# Tuning a nanobody against a GNAT family N-acetyltransferase

The target is a GNAT family N-acetyltransferase from Flavobacteriia.

Target sequence: MKVPTKGTAYADKELNNMYQAYSVPRSKYFVVEFGDQILGGAGIMPLNREAENICELQKMYLHPKARGKGVGSNLLKLCLSFARENNFSLCYLETMPYMLDAQELYRKNGFVYINKPMGDTGHYSCSVWMTKEL

Starting nanobody, numbered sequentially along the chain: QVQLVESGGGLVQPGRSLRLSCAASGYTVSTHYNAWYRQAPGKQRELVASIGKRGRINYADSVKGRFTISRDNGKNTVYLQMNSLKPEDTAVYYCNVRALNYWGQGTQVTVSS

This is the structural model for those sequences.
């Protein structure tokens, strides 16, 4: 679990919302901070609550100021380590076709494309799906 | 051309054992999350057992202690050893590789006195 180290009232509110969303067992959201600013984050959540040992990488975001400095790779590796430590065997993600830098990051970290979504997380039309065997 | 071929189902009396086999081709079982599911008439398909790349295994509570999932990487085959079978285990059993979204045709297991 990641505890906020600093924040404004706005940053604290967003972090508290993430703590509530990621209060589910075997879930965690990691944030990237620089000073009082949150520059990104990513989370791991069970894909469903049943005993499939499949997780989803969610809400991967990096502010432009944090890009190009290896932060995305480190954040992803932290998420994947958490997933392994919590006995997940497969990690799934959804993304958009235009998010080419993110897709390259995922590929470099062993994610492969698949041709159909794995769960109905679909409150919107992501059309790129990837998985990584853990 | 992924293919999954289940075998080993049949009619058995309660308390007996069966071993299901899932012969896989078109991918390597040792590098993927593989699972057995079952579906009884009128019920939703449910997970029975799974085995991941690093050997992590999970079982549904209803089969823990009775069923064992394993694999033989040399034969590219996933197994489900089913001991102490009960009438409630009656179902069509399917093997699956979740990331590739492939399912076998299923094998019927019927446990009846």

The structures and binding effects below are plausible, but all are computed rather than measured.

## 1. Y33T/R54G

Problem: The binder's Tyr33, in CDR1, packs against target Ile54, Ser89 and Leu90 and hydrogen-bonds to Glu52 and Glu133. Its Arg54, in CDR2, touches target Leu134 near the like-charged Arg84. Is Y33T/R54G expected to increase affinity?

Solution: No; a large decrease is expected, and the variant has no reliable pose. Both substitutions remove bulk that probably supported the interface, but their effects cannot be separated here.

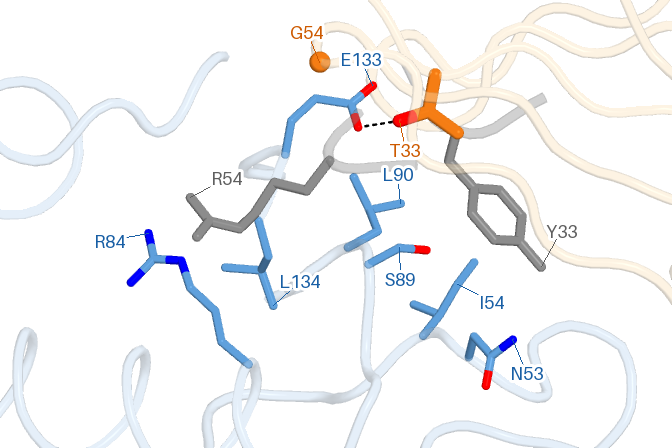
Y33T/R54G near target Ile54, Arg84, Glu133 and Leu134, with old side chains gray, new ones orange and target residues blue. Throughout, dashed lines are the polar contacts of just the one model drawn; the text goes by what most predictions agree on, which may be fewer bonds.

## 2. S50T

Problem: The binder's Ser50, in CDR2, makes no steady target contact. Classify the predicted effect of S50T on binding as increased, decreased or unchanged.

Solution: Decreased, with an uncertain binding mode. The contacts do not explain this, though threonine's extra methyl group may crowd its neighbors.

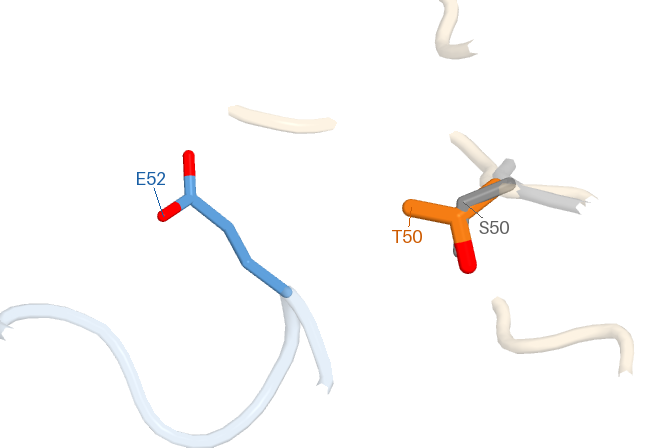
S50T beside target Glu52.

## 3. S50Q

Problem: How is S50Q, which replaces the same noncontacting serine with a longer polar residue, predicted to change binding?

Solution: It erodes predicted binding sharply, leaving no trustworthy pose. Glutamine offers hydrogen bonds, but perhaps has no room to make them.

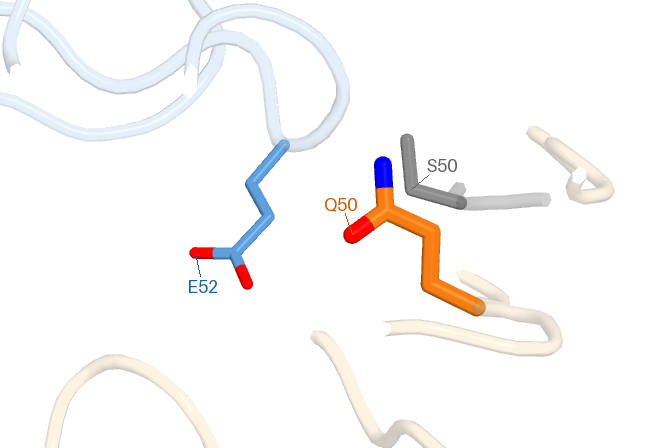
S50Q beside target Glu52.

## 4. Y33N/N58T

Problem: Besides Tyr33's packing and hydrogen bonds, the binder has Asn58 in CDR2, bonding to target Ala51's backbone and touching Asn53. Is Y33N/N58T expected to increase affinity?

Solution: No; a large decrease is expected, and the binder cannot be placed reliably. Asparagine lacks tyrosine's broad ring and threonine may fall short of target Ala51, so either could be responsible.

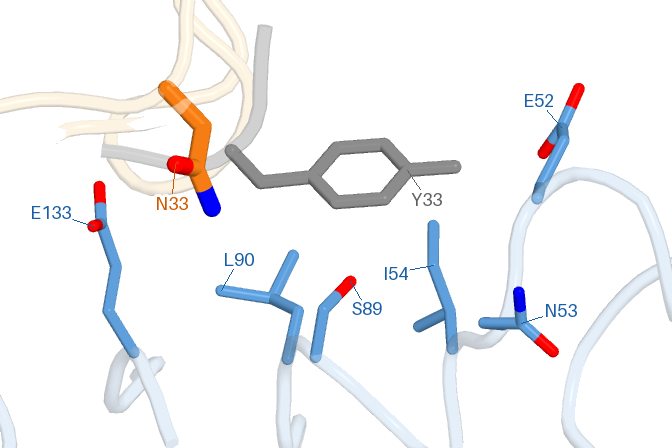
Y33N near target Glu52, Ile54, Ser89 and Leu90.

## 5. G52S

Problem: The binder's Gly52, in CDR2, only grazes target Ser89. Is predicted binding increased, decreased or unchanged by G52S?

Solution: Essentially unchanged. The new serine packs against target Ser89, but the binder's Tyr33 loses touch with target Ile54. Gain and loss may cancel, and the starting design remains the parent.

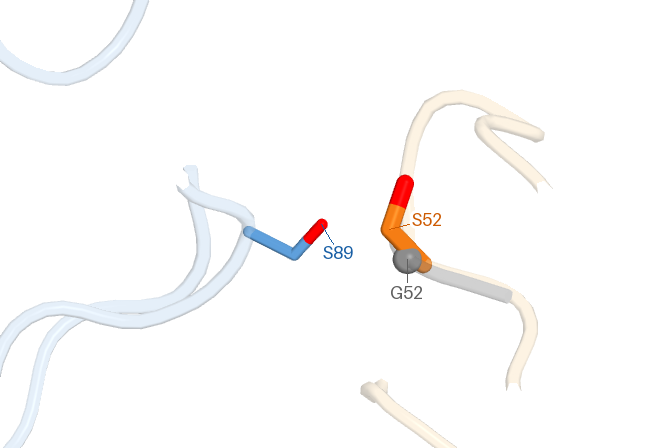
G52S beside target Ser89.

## 6. R54D/A99F

Problem: The binder's Arg54 sits near target Arg84 and Leu134, while its Ala99, in CDR3, brushes target Leu90, Ile114, Thr131 and Glu133. What is R54D/A99F predicted to do to binding?

Solution: It weakens predicted binding greatly, and no convincing pose emerges. Aspartate removes the like-charge pairing but may sacrifice arginine's packing, while phenylalanine may overfill alanine's space.

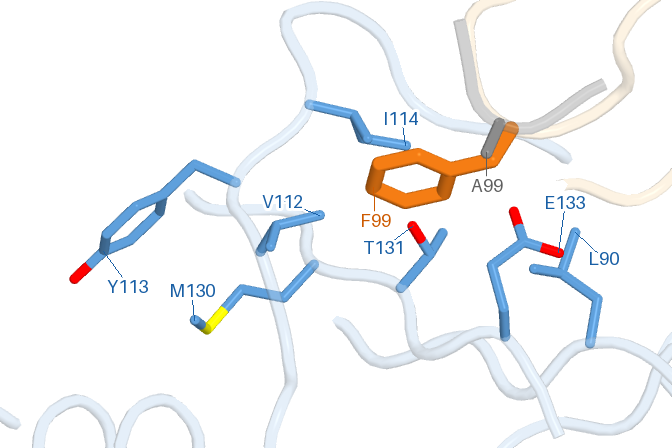
A99F, laid onto the parent's pose, near target Leu90, Ile114, Thr131 and Glu133.

## 7. S50R

Problem: The binder's Ser50 has no lasting contacts, though target Glu52 lies nearby. Is S50R expected to increase affinity?

Solution: No; a large decrease is expected, with the pose unresolved. Despite arginine's complementary charge, it fares poorly like threonine and glutamine, suggesting that this position needs to stay small.

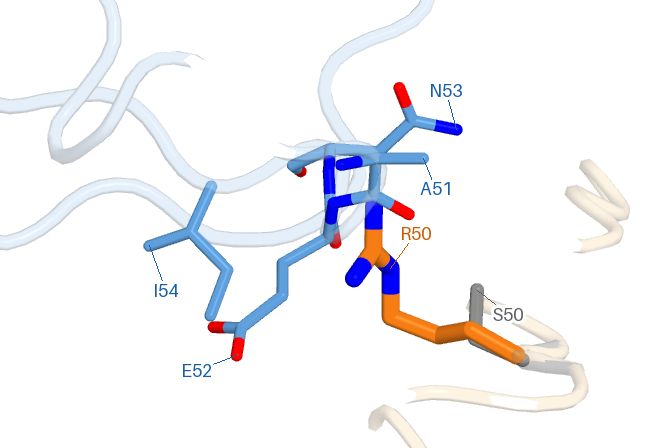
S50R, laid onto the parent's pose, near target Ala51, Glu52, Asn53 and Ile54.

## 8. Y33F

Problem: The binder's Tyr33 rests its ring on target Ile54, Ser89 and Leu90, and its hydroxyl bonds to target Glu52's backbone. Classify the predicted effect of Y33F on binding.

Solution: Decreased, and the placement becomes doubtful. Phenylalanine differs only in lacking the hydroxyl, so that group probably helps seat the ring.

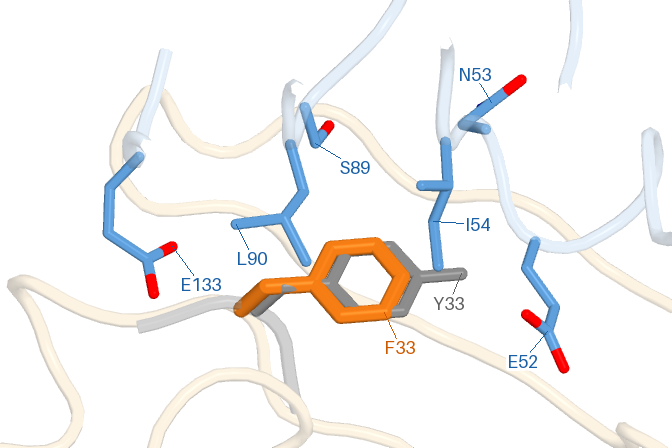
Y33F near target Glu52, Ile54, Ser89 and Leu90.

## 9. R98I

Problem: The binder's Arg98, in CDR3, forms a salt bridge with target Glu52 and packs against Met118. How is R98I predicted to change binding?

Solution: It erodes predicted binding severely, with no dependable pose. Isoleucine has neither arginine's charge nor its reach, which likely deprives target Glu52 of a key partner.

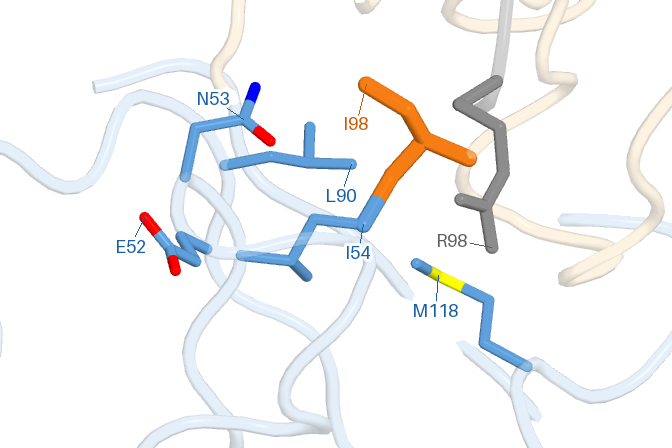
R98I near target Glu52, Leu90 and Met118.

## 10. Y33D/R56L

Problem: The binder's Tyr33 lies between target Glu52 and Glu133, and its Arg56, in CDR2, leans on target Asn87. Is Y33D/R56L expected to increase affinity?

Solution: No; a large decrease is expected, and the binding mode is unclear. Trading a ring for a negative charge between two glutamates looks costly, though leucine's share is unknown.

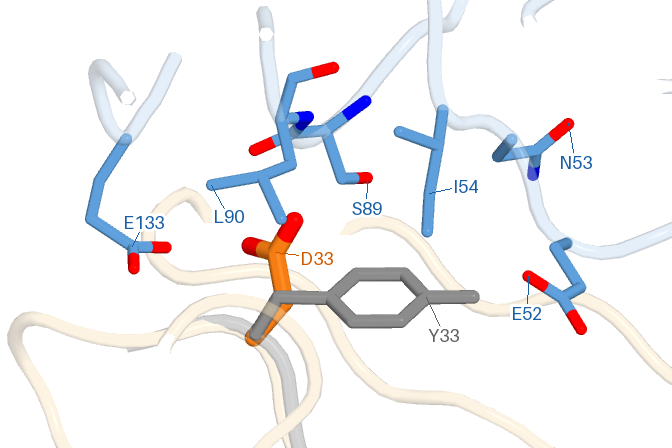
Y33D, laid onto the parent's pose, near target Glu52, Ile54 and Glu133.

## 11. N101D

Problem: The binder's Asn101, in CDR3, makes only glancing contact with target Lys116. Classify the predicted effect of N101D on binding.

Solution: Increased. Aspartate packs against target Lys116 and forms a salt bridge with it, and the binder's Arg98 gains contact with target Leu90. Adding a complementary charge with little change in shape probably explains the gain. This variant becomes the parent.

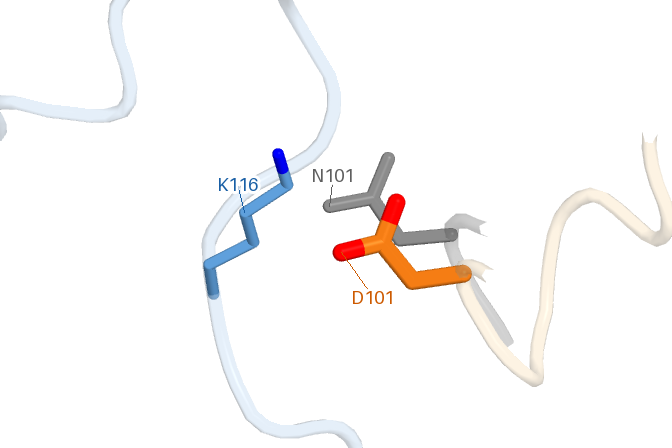
N101D beside target Lys116.

## 12. Y33F/R98K

Problem: In this parent, Tyr33 packs against target Ile54 and Ser89 and bonds through its backbone to Glu133. The binder's Arg98 pairs with target Glu52 and touches Ile54, Leu90 and Met118. How is Y33F/R98K predicted to change binding?

Solution: It reduces predicted binding greatly, and no credible pose remains. Y33F was already unfavorable alone. Lysine keeps the charge but may miss arginine's geometry, although its contribution is not isolated.

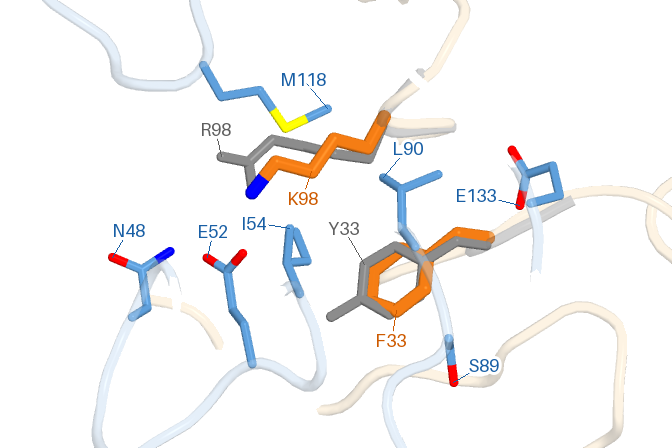
Y33F/R98K, laid onto the parent's pose, near target Glu52, Ile54, Leu90 and Met118.

## 13. R56L/D101Q

Problem: The parent's Arg56 packs against and hydrogen-bonds to target Asn87, while its Asp101 forms the salt bridge with target Lys116. Is R56L/D101Q expected to increase affinity?

Solution: Yes, an increase is expected. Leu56 keeps the packing on target Asn87 without the hydrogen bond. Gln101 gives up the salt bridge but packs against target Ile114 and Lys116 and bonds to the backbones of Asn115 and Lys116. The binder's Tyr33 also regains its bond to target Glu52's backbone, absent in the parent.

Glutamine's longer reach may outweigh the lost charge, but neither substitution can be credited alone. Both carry forward into the new parent.

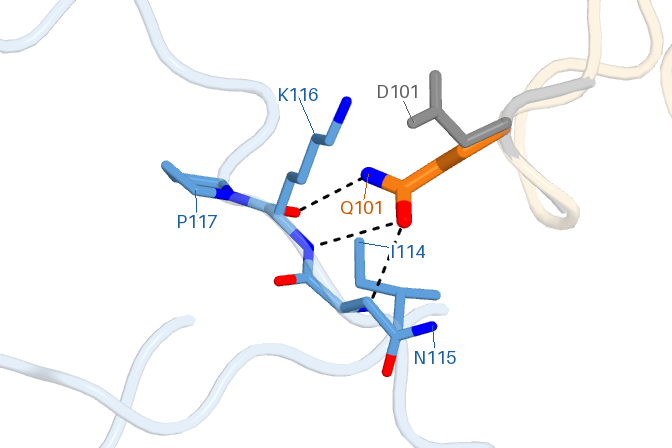
D101Q near target Ile114, Asn115, Lys116 and Pro117.

## 14. Y33W/N58Y

Problem: The parent's Tyr33 packs against target Glu52, Ile54 and Ser89 with both hydrogen bonds in place, while its Asn58 now just skims target Ala51 and Asn53. Classify the predicted effect of Y33W/N58Y on binding.

Solution: Greatly decreased, with no well-defined pose. Tryptophan is bulkier and lacks the hydroxyl, and tyrosine at 58 adds further bulk. Either might disrupt the fit.

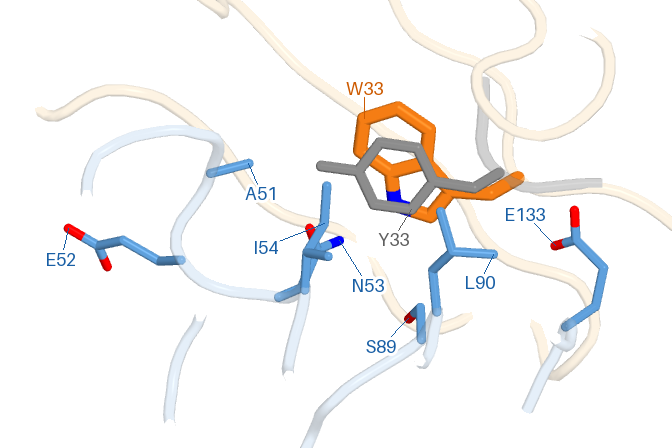
Y33W near target Glu52, Ile54, Ser89 and Glu133.

## 15. R54G

Problem: The parent's Arg54 packs against target Arg84 and Leu134 and hydrogen-bonds to the backbones of Phe88 and Leu134. How is R54G predicted to change binding?

Solution: It erodes predicted binding. Glycine hardly reaches target Leu134, and the binder's neighboring Lys53 loses its bond to target Glu133's backbone. Arginine's contacts appear to outweigh any repulsion from target Arg84.

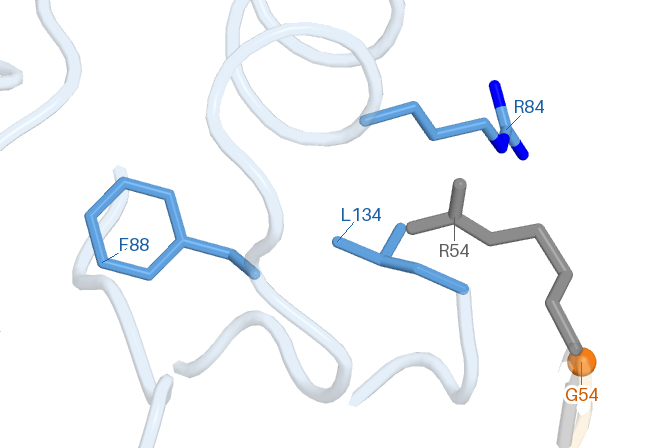
R54G near target Arg84, Phe88 and Leu134.

## What this target wants

The best design is variant 13, which differs from the start by R56L/N101Q. Its predicted binding is far better than the starting design's, and the modelled interface is moderately confident.

Final sequence: QVQLVESGGGLVQPGRSLRLSCAASGYTVSTHYNAWYRQAPGKQRELVASIGKRGLINYADSVKGRFTISRDNGKNTVYLQMNSLKPEDTAVYYCNVRALQYWGQGTQVTVSS

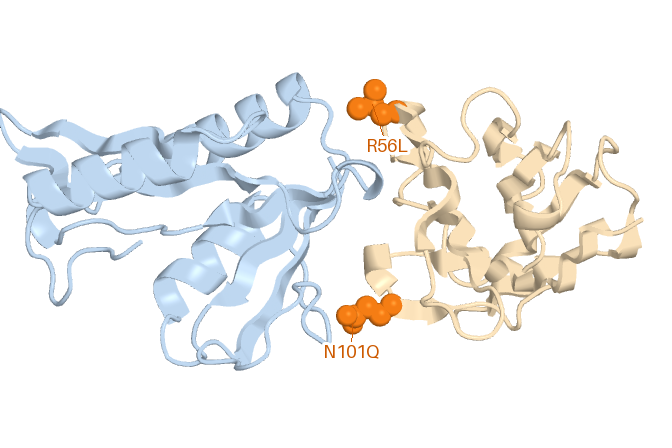
The final complex, with the target pale blue, the binder pale orange and side chains that differ from the start as orange spheres.

The predictions favor surrounding target Glu52 with the binder's Tyr33, Arg98 and framework residues Tyr37 and Leu47. Position 33 appears to need both ring and hydroxyl, and position 98 a long, positive side chain, with arginine the best seen. At target Glu133 and Leu134, the binder's His32, Lys53 and Arg54 supply packing and hydrogen bonds.

At binder position 101, the predictions favor a polar side chain that engages target Lys116: aspartate through charge, or glutamine through backbone bonds, alongside leucine at 56 packing on target Asn87. They argue against enlarging the binder's Ser50, replacing its Tyr33 or Arg98, or stripping away Arg54 merely because a like charge sits nearby.